The target was a DUF493 domain-containing protein from Bacteroidota, and the sequence used may represent a single domain of it: MQKENKDPYSNLKTRLAETNDWPSQYLYKFIYLSNPSNIEKLKDIFKPTDAKFNIKNSKNNKYTSVSVRITAKNPDLVIRYYKKVNEQIENVILL

The binder was a 120-residue nanobody, and its ranked series of variants began from this sequence: EVQLVESGGGVVQPGRSLRLSCAASGFTLIFALMHWVRQAPGKGLEWIGNIQILSITNYNPSLKSLVTISRDDSTNTLYLQMNSLRAEDTAIYYCARMLVTVDELIFDYWGKGTLVTVSS

Predicted complex (target, then binder):
């Protein structure tokens, strides 16, 4: 049936292209169990970009929320950084 | 207007499989953090799992081998596949959207639920 899938994120790419003007400012939000090393990982991942970070912890300090704003020229760039974050930060919520 | 409508529940024999659907309107599922949750008779809510952007799924460890969450972007429909059903899987099954803020993870919209009865 559907046996050719060259990019497992192709549906996301299509929906990003449909719902946004490009280039655009894209805002990621990442949430994970608080772990100081994850901030450094995020900074390293986004180092090639114009990333602006806003870091907040939950009231009980159990969770960390990191907002990352970048200038994204196309959906592929947005998806690339989602992939990088998912690969390197364990049990992250991607928003 | 956001709506979530579950379907596919019913009476099923132990050991069988069942797929539940959750039709969403008023928002695009692929961007949402969506959950399946159930409530067995006389029990509280039990989290089953979720699906998020990139189609990444997370599951309750006690159910991980028995369930699969998926999504059809063309029909904006969320699915829950359940295998090897047991009497203890009898419950009302809900799909729910999670609103995420820096201080809160809350379910802002729920479906009305679909009843699954595993009869033995």
């Amino acid at each position: 049936m559907q046996k050719e899938n060259k990019d497992p994120y192709s549906n996301l790419k299509t929906r990003l292209a449909e719902t946004n003007d490009w280039p655009s400012q894209y805002l990621y939000k990442f949430i994970y169990l608080s772990n100081p090393s994850n901030i450094e990982k995020l900074k390293d991942i986004f180092k090639p970009t114009d990333a602006k970070f806003n870091i907040k912890n939950s009231k009980n300090n159990k969770y960390t929320s990191v907002s990352v704003r970048i200038t994204a020229k196309n959906p592929d760039l947005v998806i690339r950084y989602y992939k990088k974050v998912n690969e390197q930060i364990e049990n992250v919520i991607l928003l | 207007e956001v709506q979530l409508v579950e379907s596919g529940g019913g009476v099923v024999q132990p050991g069988r499989s069942l797929r539940l659907s959750c039709a969403a309107s008023g928002f695009t599922l692929i961007f949402a953090l969506m959950h399946w949750v159930r409530q067995a008779p006389g029990k509280g809510l039990e989290w089953i799992g979720n699906i998020q952007i990139l189609s990444i799924t997370n599951y309750n460890p006690s159910l991980k081998s028995l369930v699969t969450i998926s999504r059809d972007d063309s029909t904006n429909t969320l699915y829950l596949q359940m295998n090897s059903l047991r009497a203890e899987d009898t419950a009302i099954y809900y799909c729910a959207r999670m609103l995420v803020t820096v201080d809160e993870l809350i379910f802002d919209y729920w479906g009305k639920g679909t009843l699954v009865t595993v009869s033995s």

The site combined a helical surface of the target, including Asn11, Leu12, Arg15, Leu16, Tyr82 and Asn86, with strand residues such as Ile31, Lys56, Ser65, Leu94 and Leu95, and the loop residue Tyr9. The nanobody's CDR1 loop lay against the helix bearing Arg15, CDR2 reached both helices and Leu94, and CDR3 met the strands. Residues are numbered sequentially along each chain, not by an antibody scheme.

All structures and changes in binding were predictions, not measurements. Each trial mutated the parent, meaning the best design up to that point, and only a superior variant replaced it.

The first trial, V102N, changed a CDR3 valine that rested against the target's Lys56 and Ser65. The variant was inferior by the score, and no reliable model of its complex emerged. Asparagine is close to valine in size but polar, so this strand surface may prefer a nonpolar partner.

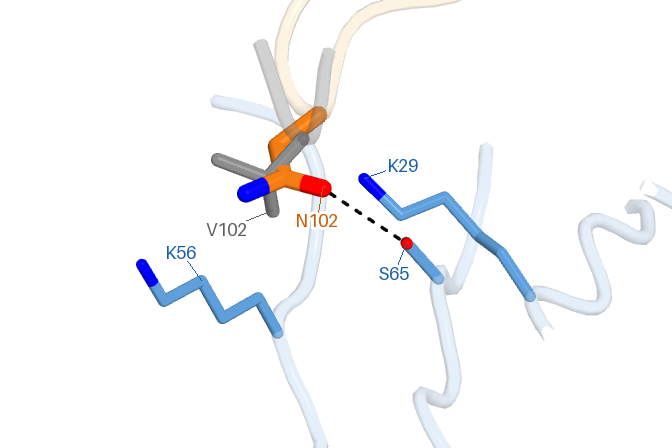
V102N is shown near target Lys29, Lys56 and Ser65, with the old side chain in gray, the new one in orange and target residues in blue. Only one of the repeated predictions is pictured each time, with dashes for its possible hydrogen bonds; the text follows the consensus of the predictions, so the two can differ.

In CDR2, L54Y replaced a leucine that touched target Tyr9, Tyr82 and Leu94. By the score it was far inferior, and the nanobody could not be placed with confidence. A rigid ring tipped with a hydroxyl was probably too much for the space that leucine had filled.

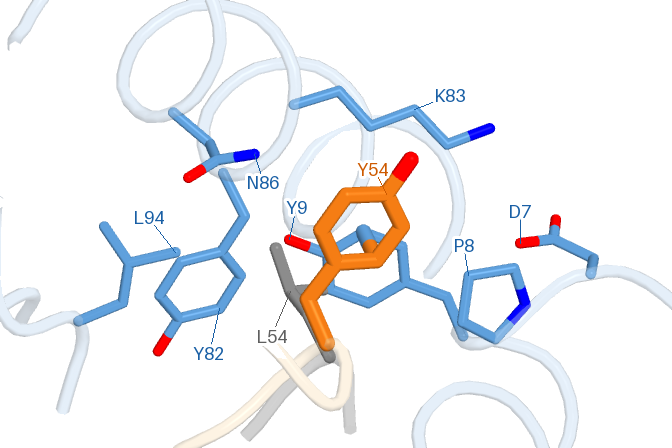
L54Y is shown among target residues including Tyr9, Tyr82, Lys83 and Leu94.

V100N altered another CDR3 valine, which lay against the target's Ile31 and Leu95. It scored about level with the parent and was not kept. Asn100 only grazed target Lys29 and Leu95, while the binder's Leu33 gained contact with Leu95, perhaps making up for the lost packing.

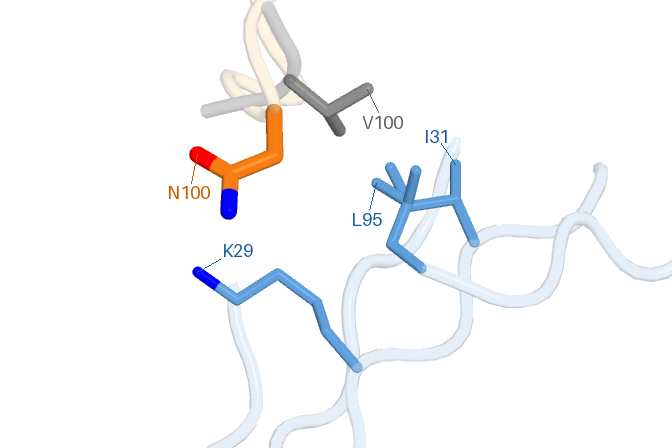
V100N is shown with target Lys29, Ile31 and Leu95.

V102Y/L105D changed the valine beside target Lys56 and Ser65, together with a CDR3 leucine that had no lasting target contact. The pair proved far inferior by the score and left the binding geometry uncertain. Added bulk at 102 or a new charge at 105 could have been responsible.

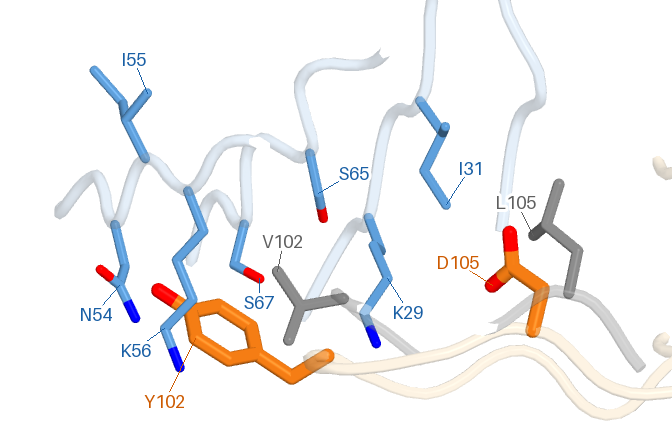
V102Y/L105D is laid onto the parent's pose, near target residues including Ile31, Lys56 and Ser65.

F31I/L54I put isoleucine in place of the binder's Phe31, which covered target Leu12, Arg15 and Leu16, and of Leu54, which met target Tyr9, Tyr82 and Leu94. The result was inferior by the score, with no dependable pose. Isoleucine lacks phenylalanine's broad face and branches closer to the backbone than leucine, so either mutation might have spoiled the fit while remaining hydrophobic.

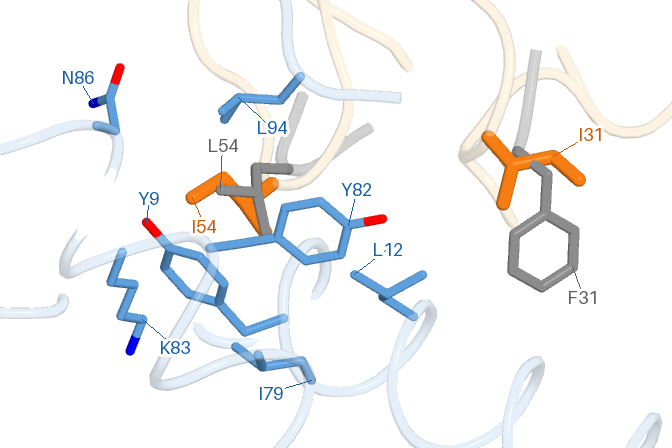
F31I/L54I is shown with target residues including Tyr9, Leu12, Tyr82 and Leu94.

I56L moved the branch point of a CDR2 side chain that contacted target Asn86 and Leu94. The score was essentially unchanged, and the parent stayed. Leu56 kept only the Asn86 contact, and the binder's framework Asp73 lost its hydrogen bond to target Asn11, suggesting that neither lost interaction counted for much.

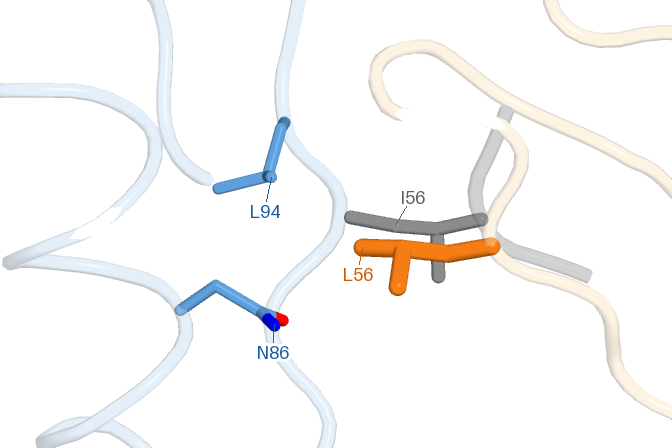
I56L is shown beside target Asn86 and Leu94.

In CDR1, T28D replaced a threonine that only brushed the target's Arg15. This variant was far superior by the score and became the parent. Asp28 formed a salt bridge with Arg15. Pairing a negative carboxylate with the positive guanidinium group likely turned a marginal contact into a useful one, alongside the packing that binder Ile30 and Phe31 already gave that arginine.

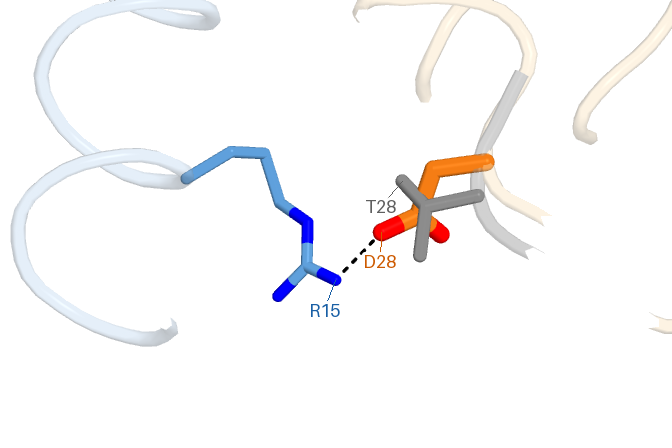
T28D is shown with target Arg15.

L54Q/V100Y changed the binder's Leu54, now against target Tyr9, Tyr82 and Lys83, and Val100, still against target Ile31 and Leu95. It came out far inferior by the score, and its pose was unresolved. Burying a polar amide at 54 may have been costly, although crowding by the tyrosine at 100 was also possible.

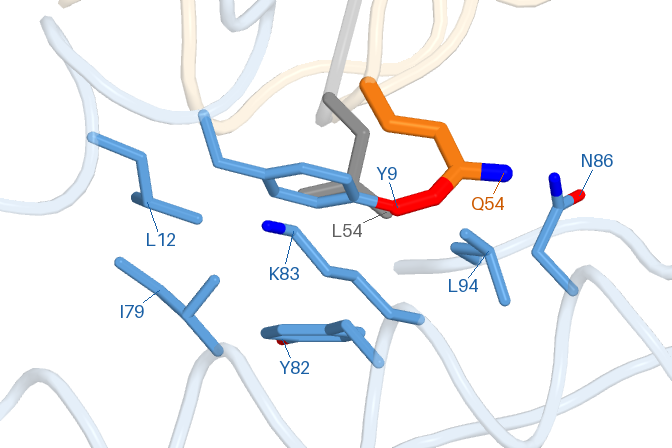
The L54Q mutation is shown among target residues including Tyr9, Leu12, Tyr82 and Lys83.

L54F exchanged that same leucine, with its contacts to target Tyr9, Tyr82 and Lys83, for phenylalanine. The score rated it far inferior, and no trustworthy complex was obtained. Since phenylalanine has no hydroxyl, the trouble it shared with tyrosine was probably the size or flatness of the ring.

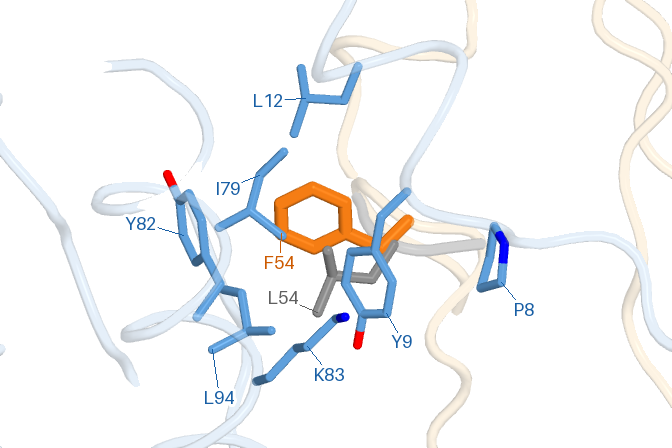
L54F is shown with target residues including Tyr9, Ile79, Tyr82 and Lys83.

Q52M replaced a CDR2 glutamine that hydrogen-bonded to the backbone of target Val92 and Leu94. Superior by the score, it was carried forward with T28D. Met52 settled against target Ile93 and Leu94, while the binder's Asp103 lost its packing against target Lys59. Hydrogen bonds at an interface must repay the cost of shedding water, so covering these nonpolar side chains with a flexible methionine may have been the better bargain.

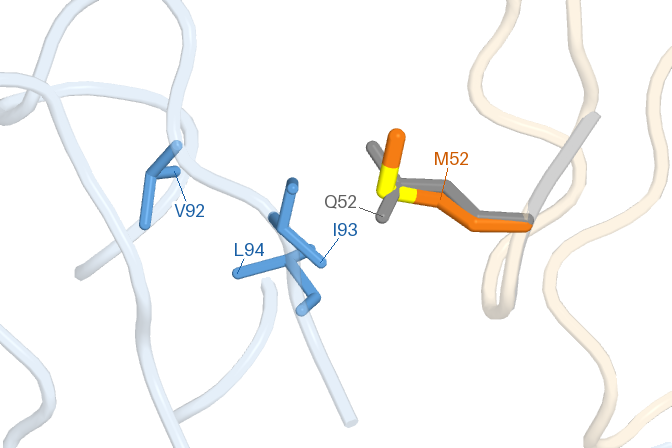
Q52M is shown alongside target Val92, Ile93 and Leu94.

F31Y/L54K added a hydroxyl to the ring lying over target Leu12, Arg15 and Leu16, and substituted lysine for the leucine beside target Tyr9, Tyr82 and Lys83. This combination was far inferior by the score and could not be positioned reliably. A positive charge in largely nonpolar surroundings, close to Lys83, was a plausible cause, but the hydroxyl could also have contributed.

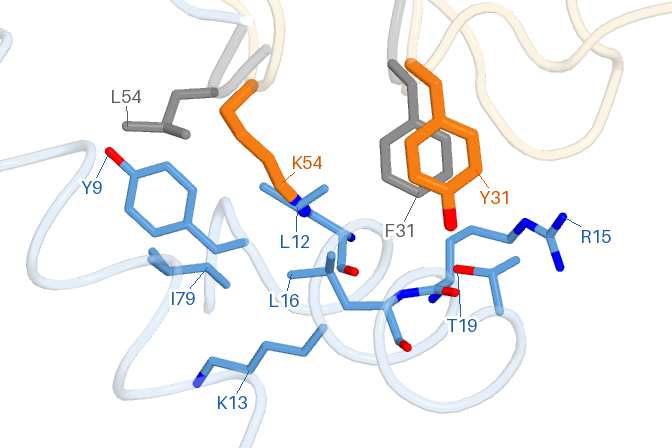
F31Y/L54K is laid onto the parent's pose, with target residues including Tyr9, Leu12, Arg15 and Leu16.

L99Y/L105F made two CDR3 leucines aromatic. Leu99 had no persistent target contact, and Leu105 just reached target Ile93. The variant was superior by the score, and both mutations passed into the parent. Phe105 lay against target Tyr63 and Ile93, whereas Tyr99 still found no steady partner. The added packing made 105 the likelier source of the gain, though this trial did not separate the two.

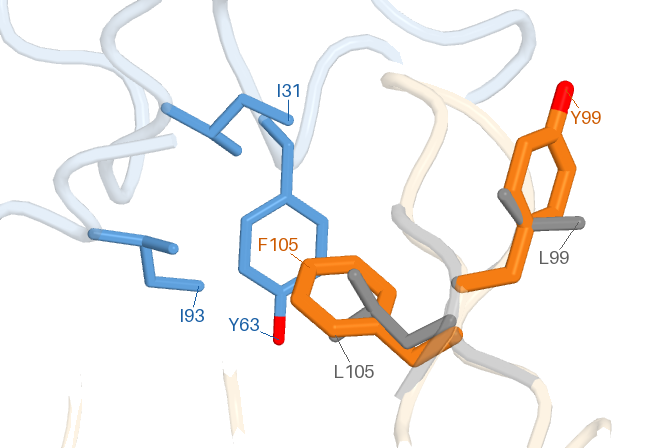
L99Y/L105F is shown with target Ile31, Tyr63 and Ile93.

L33Y enlarged a CDR1 leucine in glancing contact with target Ile93 and Leu95. It was comparable to the parent by the score and was not adopted. Tyr33 made fuller contact with Ile93 but no longer reached Leu95, which may have been an even trade.

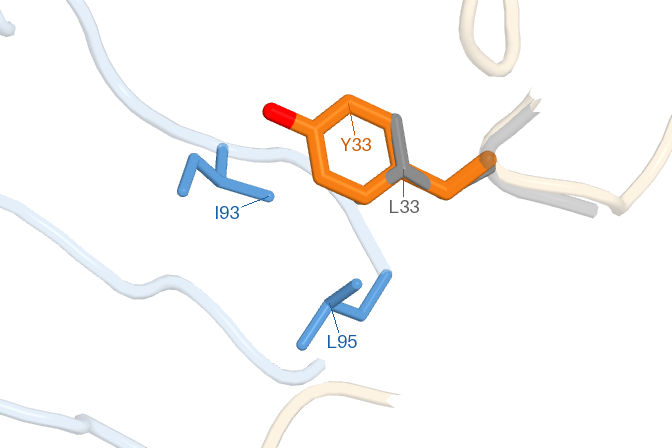
L33Y is shown near target Ile93 and Leu95.

F31W/F105L enlarged the ring over target Leu12, Arg15 and Leu16, and returned the binder's Phe105, which touched target Tyr63 and Ile93, to leucine. By the score, the variant was far inferior. Trp31 kept the same three partners, but Leu105 merely skimmed Ile93, and binder Leu54 lost contact with target Lys83. Reduced packing at 105 probably hurt, and the bulky indole may also have shifted the neighbouring CDR2.

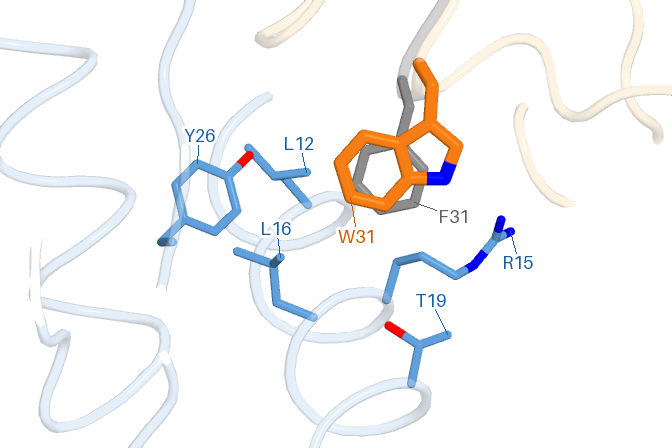
The F31W mutation is shown with target Leu12, Arg15, Leu16, Thr19 and Tyr26.

I53Y/I56L changed two CDR2 isoleucines: Ile53 sat among target Leu12, Tyr82 and Leu94, and Ile56 touched target Asn86. The outcome was far inferior by the score, without a credible pose. Because I56L alone had been neutral in an earlier parent, the likelier cause was a tyrosine too large or polar for the hydrophobic cluster around 53.

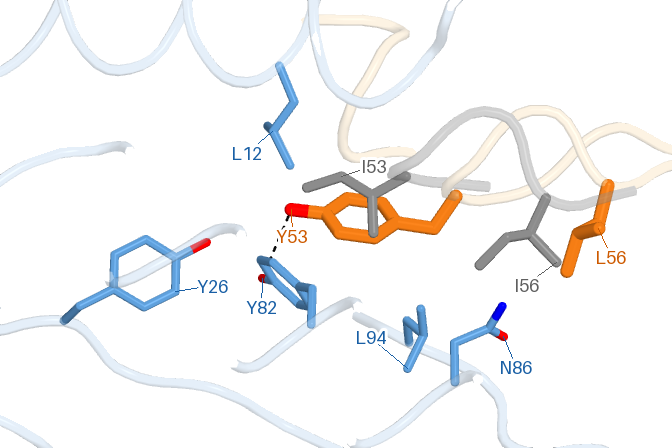
I53Y/I56L is shown with target residues including Leu12, Tyr82, Asn86 and Leu94.

D28Q put a neutral amide in place of the aspartate paired with target Arg15. It was inferior by the score. Gln28 made a hydrogen bond to the arginine, and binder Leu54 exchanged its contact with target Leu12 for one with Leu94. The neutral bond apparently did not replace the attraction between opposite charges.

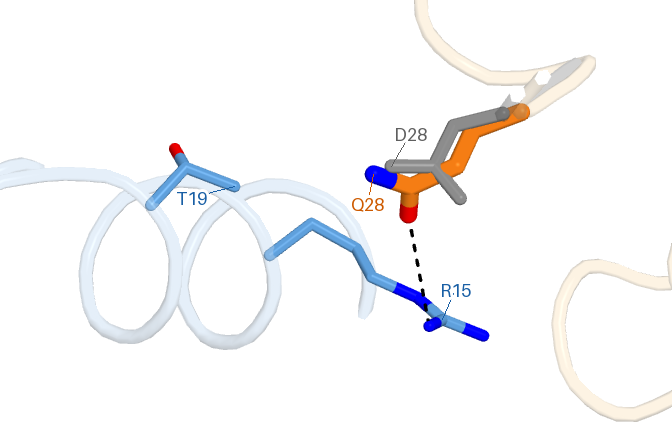
D28Q is shown beside target Arg15 and Thr19.

D28E lengthened that same partner of target Arg15 by one methylene group while preserving its charge. This too was inferior by the score, although Glu28 still formed the salt bridge. The contacts did not explain the difference; possibly the longer chain gave up more freedom to hold its position.

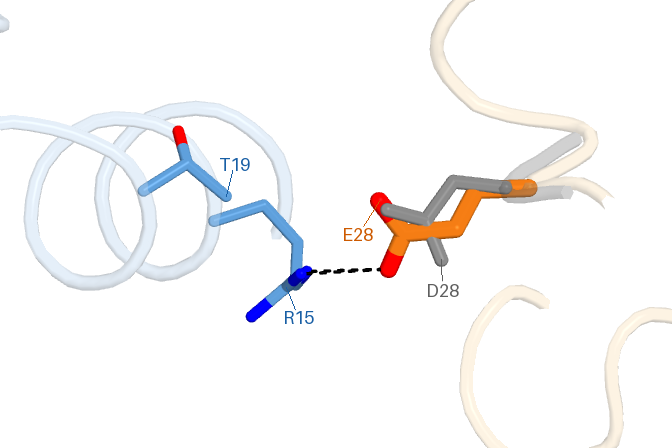
D28E is shown beside target Arg15 and Thr19.

L54F was then tried in the current parent, where the leucine touched target Tyr9, Leu12, Tyr82 and Lys83. Once again it was far inferior by the score. Phe54 retained Tyr9 and Lys83 but lost Leu12 and Tyr82, supporting the inference that a ring could not sit where leucine did.

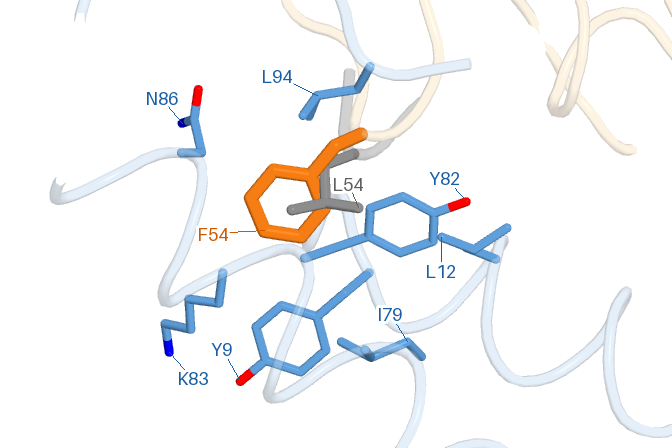
L54F is shown among target residues including Tyr9, Leu12, Tyr82 and Lys83.

F31Y/I53V added a hydroxyl to the ring against target Leu12, Arg15 and Leu16, and shortened the isoleucine against target Leu12, Tyr82 and Leu94. The pair was far inferior by the score. Tyr31 kept its partners, but both Val53 and the binder's Leu54 lost contact with Leu12. Looser packing around that target leucine was a likely reason, although neither mutation was tested alone.

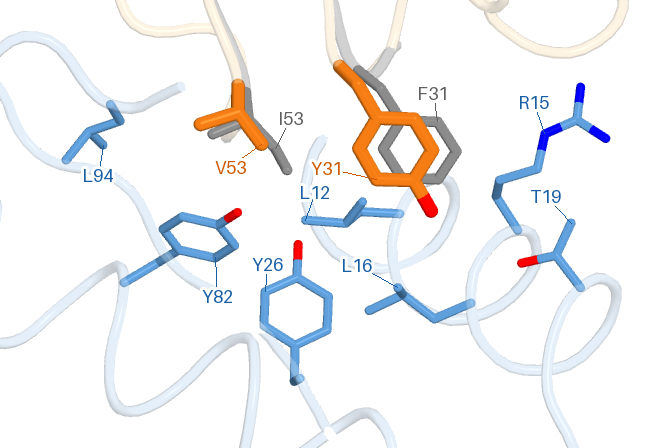
F31Y/I53V is shown with target residues including Leu12, Arg15, Leu16, Tyr82 and Leu94.

The best design overall carried T28D/Q52M/L99Y/L105F. It was far superior to the starting design by the score, and its interface was predicted with confidence.

Its sequence was: EVQLVESGGGVVQPGRSLRLSCAASGFDLIFALMHWVRQAPGKGLEWIGNIMILSITNYNPSLKSLVTISRDDSTNTLYLQMNSLRAEDTAIYYCARMYVTVDEFIFDYWGKGTLVTVSS

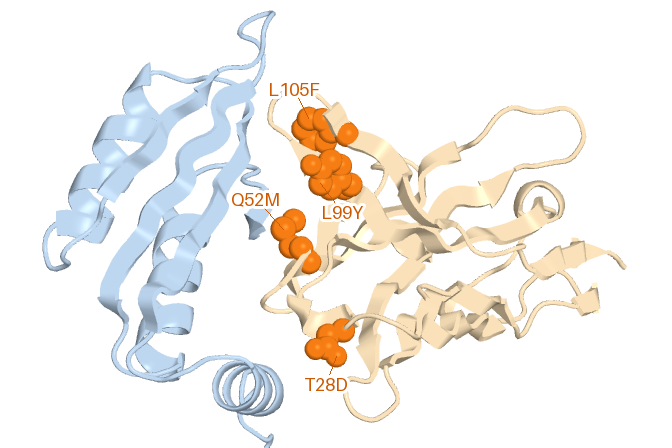
The whole final complex is shown with the target in pale blue, the binder in pale orange and the side chains that differ from the start as orange spheres.

Against this target, the predictions favored a closely fitted hydrophobic interface with a salt bridge beside it. In CDR1, that meant aspartate at 28 facing target Arg15, in preference to threonine, glutamine or glutamate, with Ile30 and Phe31 covering the helix around target Leu12. In CDR2, it meant methionine at 52 against target Ile93 and Leu94, and the aliphatic Ile53 and Leu54 against target Leu12 and Tyr82. In CDR3, the favored design placed a small nonpolar Val102 by target Asn57, Ser58 and Tyr63 through Ser65, Asp103 within hydrogen-bonding reach of the target's Lys59 backbone, and Phe105, which arrived together with Tyr99, against target Tyr63 and Ile93.

Binder positions 33, 56 and 100 each tolerated a substitution without gain. The predictions argued most clearly against aromatic rings at 54, and also against asparagine at 102. Polar or charged residues at 54, and every replacement tried at 31 or 53, appeared only in inferior double mutants, so they were disfavored on less direct evidence.